Interviewer: The target is an acyl carrier protein from Katanobacteria: MSKYENQIKKIISLRAGVDVHEVTPATYFQDDLNIGEIELLEIISDIEEELKVEIKATGDEIQTVEDIINIVTDQLD

The starting antibody Fv, numbered sequentially along each chain, is: VH: EVQLLESGPELVRLGASVKVSCKASGYTYTSDAVYWVKQSHGKSLEWIGYIFPKWLFASYNQKFKGKATLTVDKSSSTAFMHLNSLTSEDSAVYYCARYVFPKEESPIYSYWGQGTSVTVSS VL: DIVMTQAAPSVPVTPGESVSISCRSSKSFDGRRGDMNRYWFLQRPGQSPQLLIYRASNLQSGVPDRFSGSGSGTAFTLRISKVEAEDVGVYYCMQYANDDYTFGGGTKLDVK

Backbone model:
């Protein structure tokens, strides 16, 4: 488990307004959380600010929570 | 104190173009999206699109694709909406707006410009 | 296409009374956040809209707790308890899904 996973899940749960336990690596932003491109970009911005990372991937490259976790882990490890 | 100041009223001819500006003051331009909304006389609000200043990414309501173009000048903290090929149906008040979500479970903020009246004359 | 309907174009009210403003969506969204995509705005005479309620029931900063939002499926309600003279204006519901924002037609609250 990535050491960033819990921080990322918390950020997503706060923006989505759901319990953190409802956010898993397999969770789809659009199909599971009804999070569209605007909210996804805002979530990415929150993660970048909190974790001091630059996420250059956008929309089609990020469909699941795991996609973000992998990008962040690859950049910070 | 955050404020969004839009450009002044526009009286324009059929077929012309207009550019509405939205300048943020009292706050450094953030990465959050800038939304544009149309309100035709006596009618409800209608979403046009948004632009995300961080990536200069814009997305549009399908109805306004080809009609509206959104841009941002980060150095002046100003967002712009360009409307082309104006018709009488484009006569409306146009608002810019921003939503800022706090990172903790506190209420969000919402900021709206004062509105820009565009009147298209024949 | 989603249509948001506010059946009452105007509601008269006396200060101190409670009032409810209704909104209906032509489409309900399934999923964990289906009901969370609900927003309420107030547009006072001569002013731009202001956000009152976000994500179904959350009060925007500076909004008195006499405002509340509720509803599920296609039916949504803004309730104002103990209406005050400053509550005058037009109230709009909004729903969004997949980056598509749709406003209701508005309900004017006419405070005597």
């Amino acid at each position: 488990m990535s050491k960033y996973e819990n921080q990322i899940k918390k950020i997503i749960s706060l923006r989505a307004g759901v319990d953190v336990h409802e956010v898993t690596p397999a969770t789809y932003f659009q199909d599971d959380l009804n999070i569209g491109e605007i909210e996804l970009l805002e979530i990415i911005s929150d993660i970048e600010e909190e974790l001091k990372v630059e996420i250059k991937a956008t929309g089609d490259e990020i469909q699941t929570v795991e996609d973000i976790i992998n990008i962040v882990t690859d950049q910070l490890d | 104190e955050v404020q969004l100041l839009e450009s002044g009223p526009e009286l324009v001819r059929l077929g012309a173009s207009v550019k509405v500006s939205c300048k943020a003051s009292g706050y450094t331009y953030t990465s959050d999206a800038v939304y544009w909304v149309k309100q035709s006389h006596g009618k409800s609000l209608e979403w046009i699109g948004y632009i995300f200043p961080k990536w200069l990414f814009a997305s549009y309501n399908q109805k306004f694709k080809g009609k509206a173009t959104l841009t941002v000048d980060k150095s002046s903290s100003t967002a712009f909406m360009h409307l082309n090929s104006l018709t009488s149906e484009d006569s409306a008040v146009y608002y810019c707006a921003r939503y800022v979500f706090p990172k903790e479970e506190s209420p969000i903020y919402s900021y709206w410009g004062q509105g820009t009246s565009v009147t298209v004359s024949s | 296409d989603i249509v948001m309907t506010q059946a009452a174009p105007s509601v008269p009210v006396t200060p101190g009374e409670s009032v409810s403003i209704s909104c209906r969506s032509s489409k309900s969204f399934d999923g964990r956040r289906g009901d969370m995509n609900r927003y309420w705005f107030l547009q006072r005479p001569g002013q731009s809209p202001q956000l009152l309620i976000y994500r179904a029931s959350n009060l925007q900063s500076g909004v008195p707790d006499r405002f509340s939002g509720s509803g599920s499926g296609t039916a949504f309600t803004l309730r104002i308890s103990k209406v005050e003279a400053e509550d005058v204006g037009v109230y709009y519901c909004m729903q969004y899904a997949n980056d598509d924002y749709t406003f209701g037609g508005g309900t004017k609250l006419d405070v005597k």

Designer: Every structure and binding outcome here is computed rather than measured.

Interviewer: The first variant combines heavy Y99E, heavy E105L and light Y101E. Neither tyrosine has a steady contact, and the glutamate grazes target L14. Is binding impaired?

Designer: Yes, it's predicted to be, and no reliable pose emerges. The added carboxylates may suit this acidic target poorly.

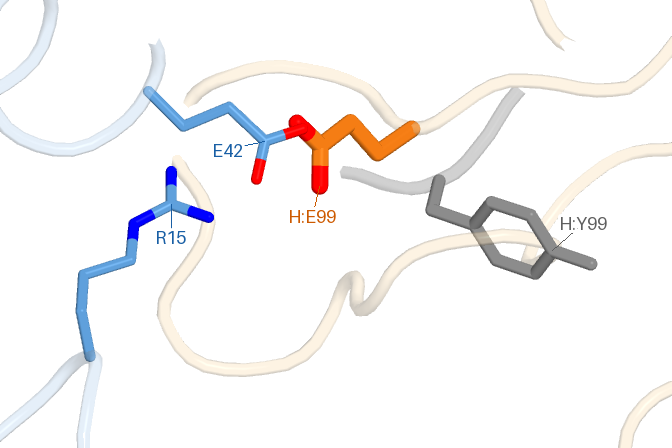
Heavy Y99E overlaid on the earlier pose near target R15 and E42, with the old side chain gray, the new orange and target residues blue. Here and below, any dashes link polar atoms that lie close in one sampled model; the discussion ignores those that don't recur across predictions.

Interviewer: Heavy S31I, heavy Y50F and light R32E replace residues that respectively graze target S45, pack against I38 and hydrogen-bond to E22's backbone. Tell me what they do to affinity.

Designer: They leave predicted affinity unchanged. Heavy F50 still covers target I38, so the hydroxyl seems dispensable here. Light E32 faces like-charged target E22 without apparent cost.

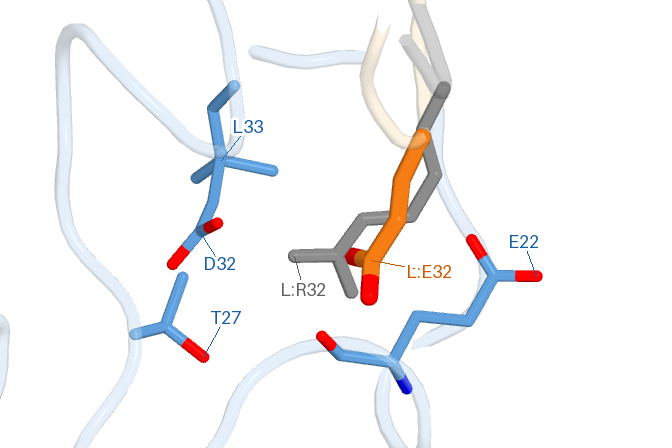
Light R32E with target E22, T27, D32 and L33.

Interviewer: Next come heavy F57W, light D30Y and light D99L. The phenylalanine rests on target E37 and L41; the aspartates hydrogen-bond to N34 and the E37–I38 backbone, respectively. Could these mutations cost some grip?

Designer: Yes, the modelled grip loosens, with no dependable pose. Leucine cannot accept those backbone hydrogen bonds, which is one possible cause.

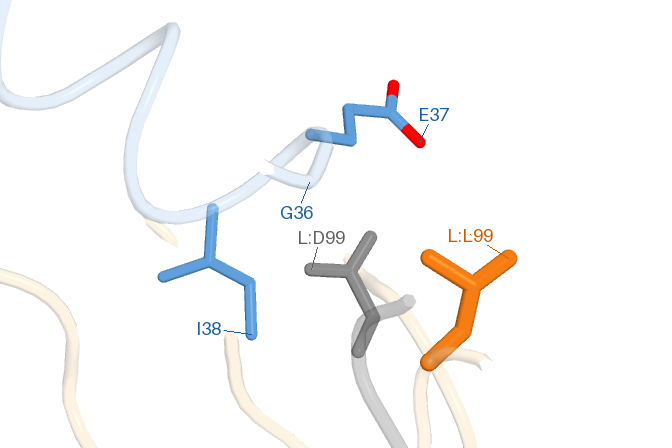
Light D99L overlaid on the earlier pose at target G36, E37 and I38.

Interviewer: Take heavy W55I, Y99G and F101W. The tryptophan covers target L41 and I44, the tyrosine has no steady partner, and the phenylalanine lies against R15. Does this variant bind less well than the incumbent?

Designer: Yes, less well by prediction, and its placement is uncertain. Losing two aromatics may remove both target packing and loop support.

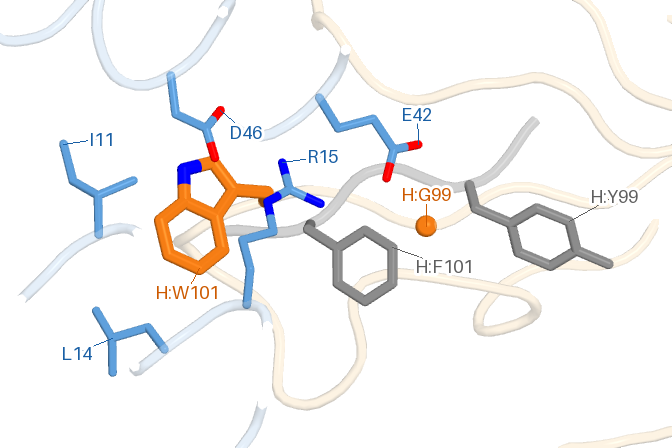
Heavy F101W and Y99G near target L14, R15 and E42.

Interviewer: Heavy F52K, light R32P and light Y96R change residues contacting target L41 and E42, E22, and E39, respectively. Would binding be better or worse?

Designer: Neither; it computes about the same. Heavy K52 hydrogen-bonds to target S45, light P32 rests on V18 and E22, and light R96 forms a salt bridge with E42. Gains may balance losses, and the starting design stays.

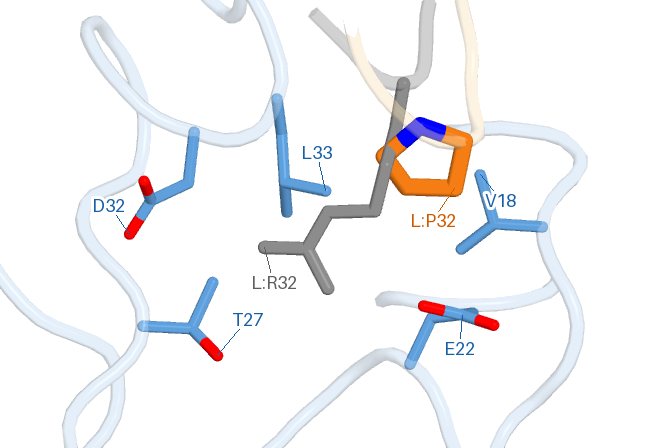
Light R32P near target V18 and E22.

Interviewer: Now heavy W55Y, F57Y and K103L. The aromatics share target L41, and the lysine pairs with E49. Your verdict: tighter, looser or the same?

Designer: Tighter, the prediction says, making this the incumbent. Both tyrosines keep target L41; heavy Y55 adds hydrogen bonds to target E48 and the S45 backbone, and heavy Y57 adds one to E37. Heavy L103 packs against target D46. Rings with hydroxyls plausibly suit a hydrophobic patch edged with acids, though the three mutations share the credit.

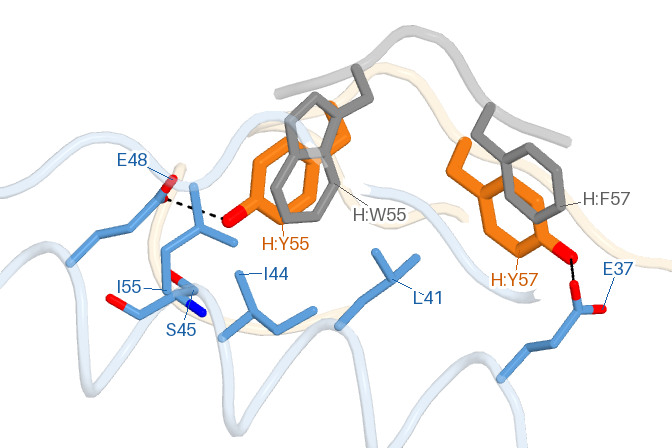
Heavy W55Y and F57Y with target E37, L41, S45 and E48.

Interviewer: Consider heavy Y55I, light R32E and light N98D. Beyond that tyrosine's bonds, the arginine now engages target E22, T27, D32 and L33, while the asparagine brushes Q30, N34 and G36. Is binding impaired?

Designer: Yes, in the model. Heavy I55 keeps only target L41, and neither new acid holds a contact. Light R32E was tolerated earlier, so I suspect the tyrosine's loss, although the arginine now has more to lose.

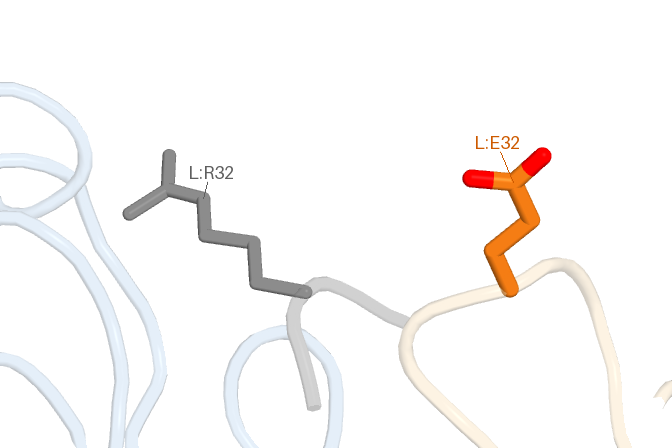
Light R32E, with the old binder overlaid on the new pose.

Interviewer: Heavy L103N and light G34H replace a leucine against target D46 and a glycine skimming N34. What happens to affinity?

Designer: Predicted affinity falls. Heavy N103 loses its contact, light H34 gains nothing, and light R32 drops its hydrogen bonds to target E22 and T27. Either mutation could be responsible.

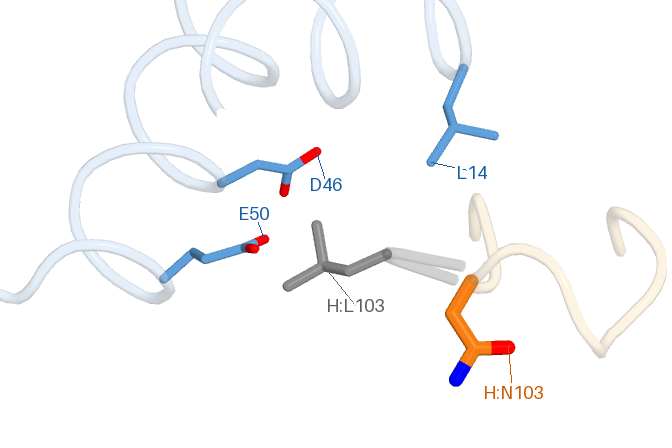
Heavy L103N near target L14, D46 and E50.

Interviewer: Heavy Y55F removes the hydroxyl from the tyrosine bonded to target S45 and E48, and heavy E105A trims a side chain grazing L14. Could the grip suffer?

Designer: Yes, the computed grip loosens greatly, leaving no trustworthy pose. That hydroxyl may be an anchor, but the alanine could contribute too.

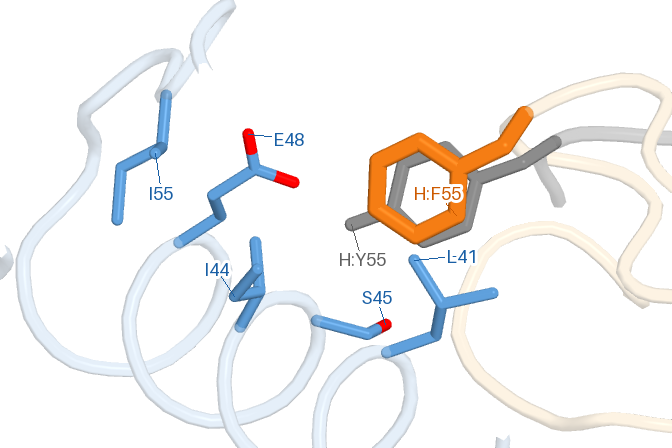
Heavy Y55F with target L41, S45 and E48.

Interviewer: Heavy F52H comes with light Y96T. The phenylalanine spans target I38, L41, E42 and S45, and the tyrosine touches E39. Does this bind less well than the incumbent?

Designer: No, it's expected to bind just as well. Heavy H52 retains target I38 and L41 while light T96 loses contact, suggesting neither original ring is essential.

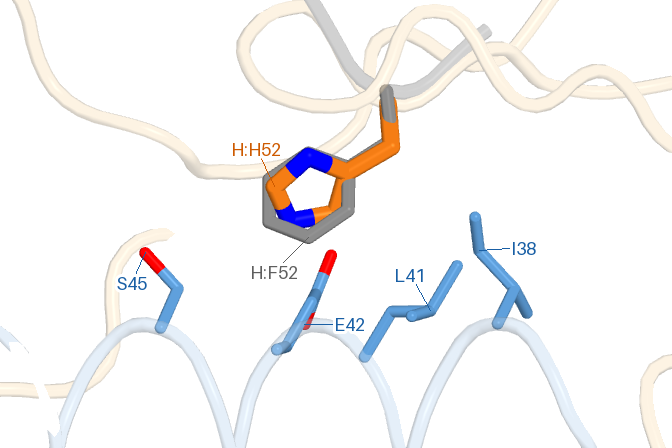
Heavy F52H with target I38, L41, E42 and S45.

Interviewer: Pair heavy F52H instead with heavy A33G, whose alanine touches target I38. Better or worse?

Designer: Far better by prediction, so this becomes the incumbent. The heavy G33 backbone hydrogen-bonds to target E42, heavy S31 engages S45 and D46, and heavy H52 makes only glancing contact. Removing the methyl may let the loop settle against the helix, though glycine is never tried without the histidine.

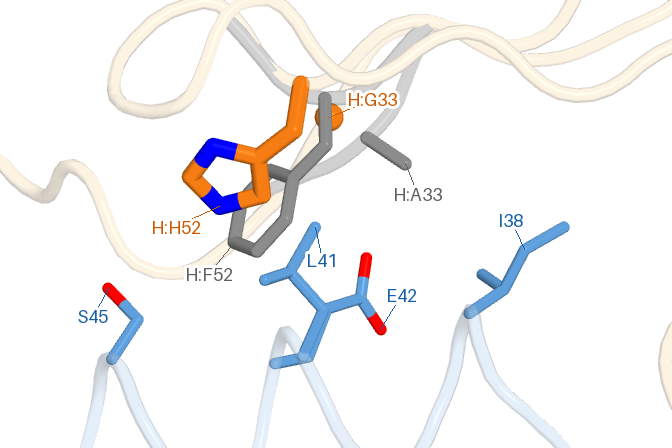
Heavy F52H and A33G with target I38, L41, E42 and S45.

Interviewer: Light N37E and D99V replace an asparagine brushing target N34 and the aspartate bonded to the E37–I38 backbone. Tighter, looser or the same?

Designer: Much looser, as modelled. Light V99 packs in the same place without the hydrogen bonds, and light E37 approaches like-charged target E39. Aspartate probably suits the exposed backbone amides where this target helix begins.

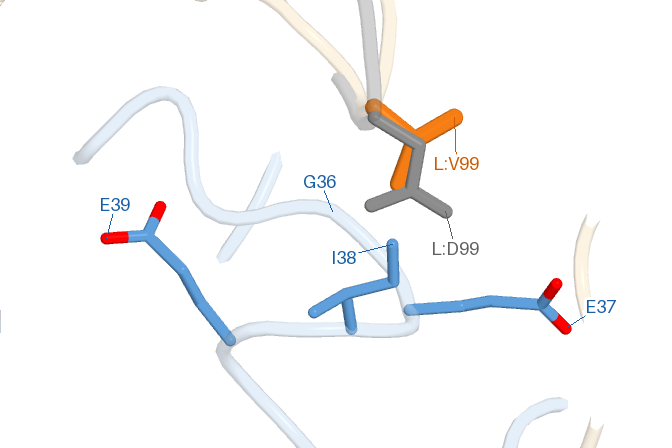
Light D99V with target G36 through E39.

Interviewer: Now light R33G and N98Q. The arginine pairs with target E39 and bonds to the A16 and L33 backbones; the asparagine skims Q30 and N34. Is binding impaired?

Designer: No, predicted binding is preserved. Light G33 loses everything, but light Q98 hydrogen-bonds to target Q30 and N34, perhaps compensating with its longer reach. The incumbent stays.

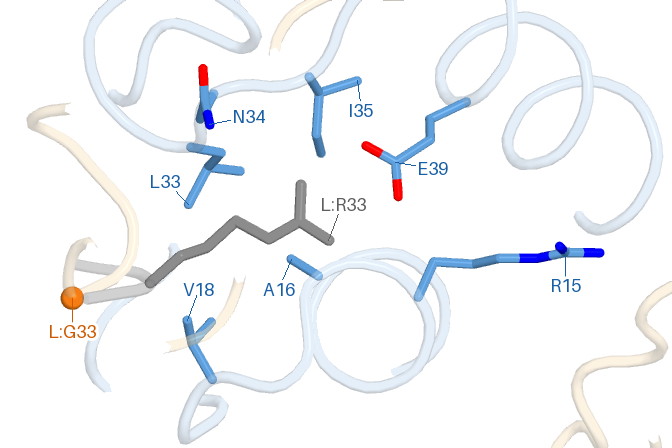
Light R33G near target A16, V18, L33 and E39.

Interviewer: Tell me what light F29D, R32D and D99F do to affinity. The phenylalanine grazes target N34, the arginine has a salt bridge to D32, and the aspartate holds the E37–I38 backbone.

Designer: They lower it in the prediction, and the pose shifts. Light D29 and F99 have no steady contacts, and light D32 faces target D32. Repulsion and lost backbone bonds may both matter.

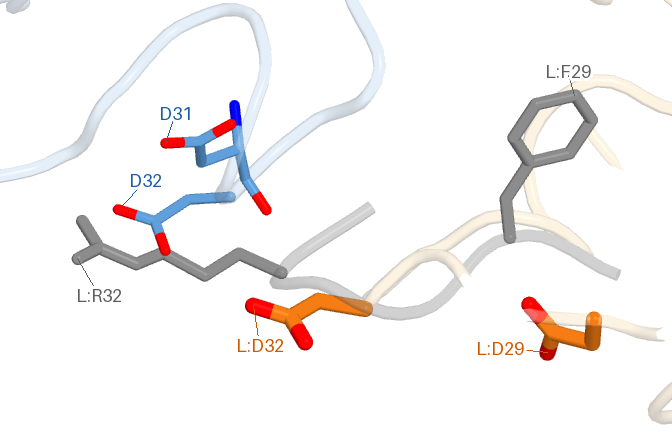
Light R32D and F29D near target D31 and D32, with the old binder overlaid on the new pose.

Interviewer: Heavy Y29K and light D30S replace a tyrosine without steady contacts and an aspartate now just brushing target N34. Could they cost any grip?

Designer: No, the modelled grip stays as before. Heavy K29 pairs with target D46 but sits near R15, so attraction and repulsion may cancel. Light S30 remains marginal.

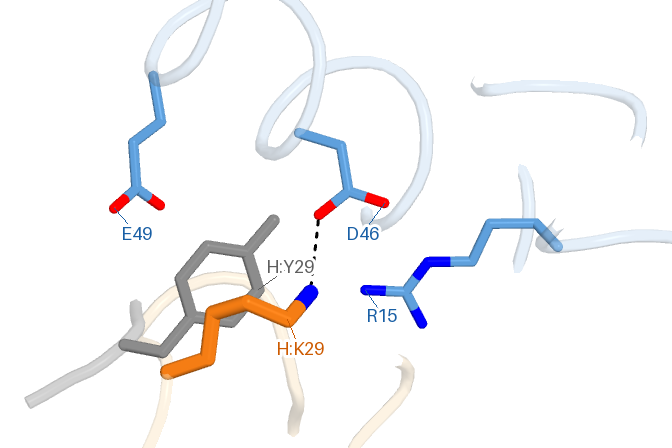
Heavy Y29K with target R15, D46 and E49.

Interviewer: Take heavy H52F, heavy F101L and light Y101P. The histidine skims target L41, E42 and S45, the phenylalanine rests on R15, and the tyrosine now touches I38. Does this bind less well?

Designer: Yes, it's predicted to. Heavy F52 packs more fully and heavy L101 adds target I11, L14 and D46, but light P101 leaves I38, and heavy S31 loses S45 and D46. Those losses may outweigh the extra packing.

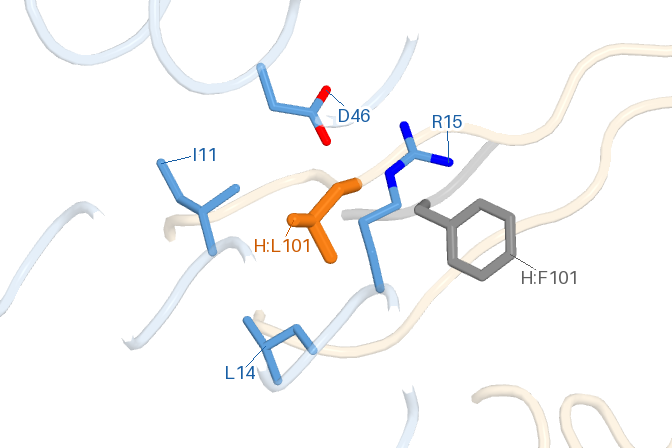
Heavy F101L with target I11, L14, R15 and D46.

Interviewer: Heavy G33Y, heavy S59Q and light D99K change the glycine bonded to target E42, a serine against I38, and the aspartate on the E37–I38 backbone. Better or worse than the incumbent?

Designer: Far worse, computationally, with no credible pose. Tyrosine may crowd the helix, and lysine cannot accept the backbone's hydrogen bonds.

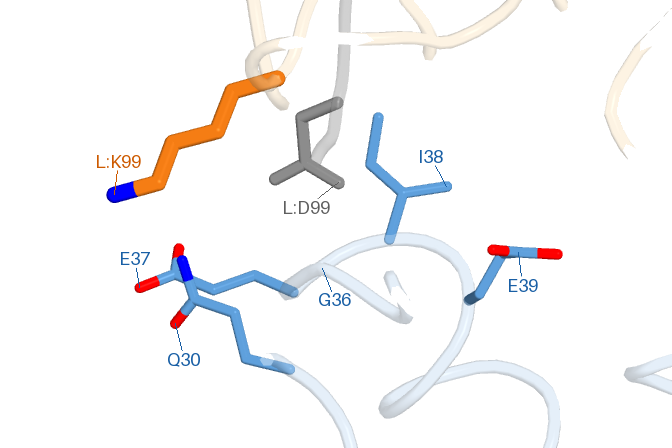
Light D99K overlaid on the earlier pose near target G36, E37 and I38.

Interviewer: Heavy Y55G and light D30Q replace the tyrosine on target L41, S45 and E48 and the aspartate brushing N34. Your verdict?

Designer: Much looser, by prediction. Heavy G55 loses all steady contact while light Q30 still just brushes target N34, so the missing tyrosine is the likelier cause.

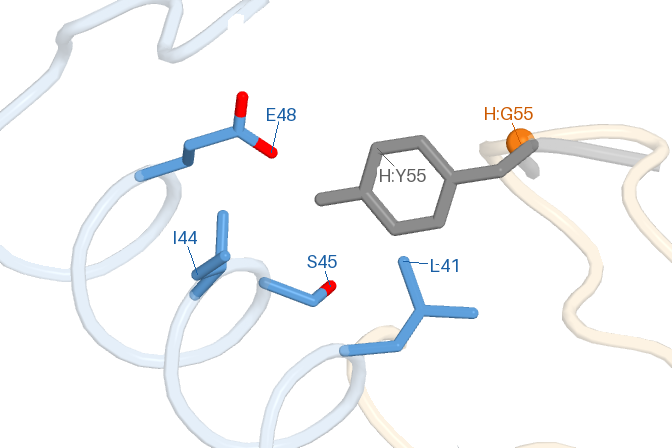
Heavy Y55G with target L41, I44, S45 and E48.

Interviewer: Which design comes out best?

Designer: The one carrying heavy A33G, F52H, W55Y, F57Y and K103L. It's predicted to bind far better than the start, with moderate confidence in its interface: VH: EVQLLESGPELVRLGASVKVSCKASGYTYTSDGVYWVKQSHGKSLEWIGYIHPKYLYASYNQKFKGKATLTVDKSSSTAFMHLNSLTSEDSAVYYCARYVFPLEESPIYSYWGQGTSVTVSS VL: DIVMTQAAPSVPVTPGESVSISCRSSKSFDGRRGDMNRYWFLQRPGQSPQLLIYRASNLQSGVPDRFSGSGSGTAFTLRISKVEAEDVGVYYCMQYANDDYTFGGGTKLDVK

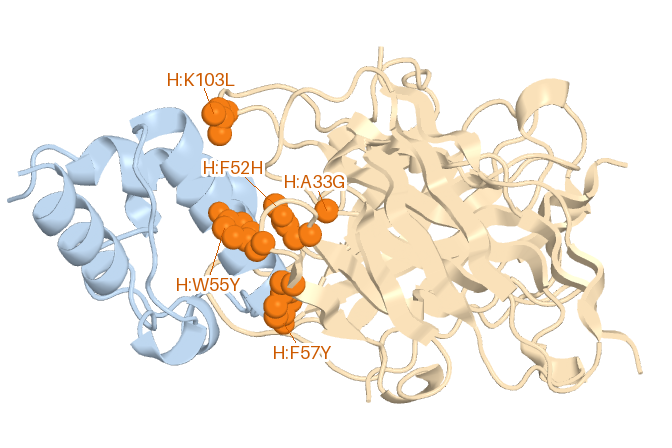
The final complex, with the target pale blue, the binder pale orange and mutated side chains as orange spheres.

Interviewer: What does this target want from a binder?

Designer: The predictions favor a close fit along the target helix from E37 to E48. That means tyrosines at heavy 55 and 57, covering target L41 and bonding to its acidic neighbors; glycine at heavy 33, alongside histidine at heavy 52, reaching target E42; and aspartate at light 99, accepting backbone hydrogen bonds. Heavy S31 and L103 support this at target D46, and heavy F101 covers target R15. The light R32 and R33 arginines make many contacts, yet each is replaceable in some combinations.

The predictions argue against stripping the ring or hydroxyl from heavy 55, adding bulk at heavy 33, or making light 99 hydrophobic or positive, and extra acids near the target's own bring no gain. Since every variant changes several residues, each preference remains an inference.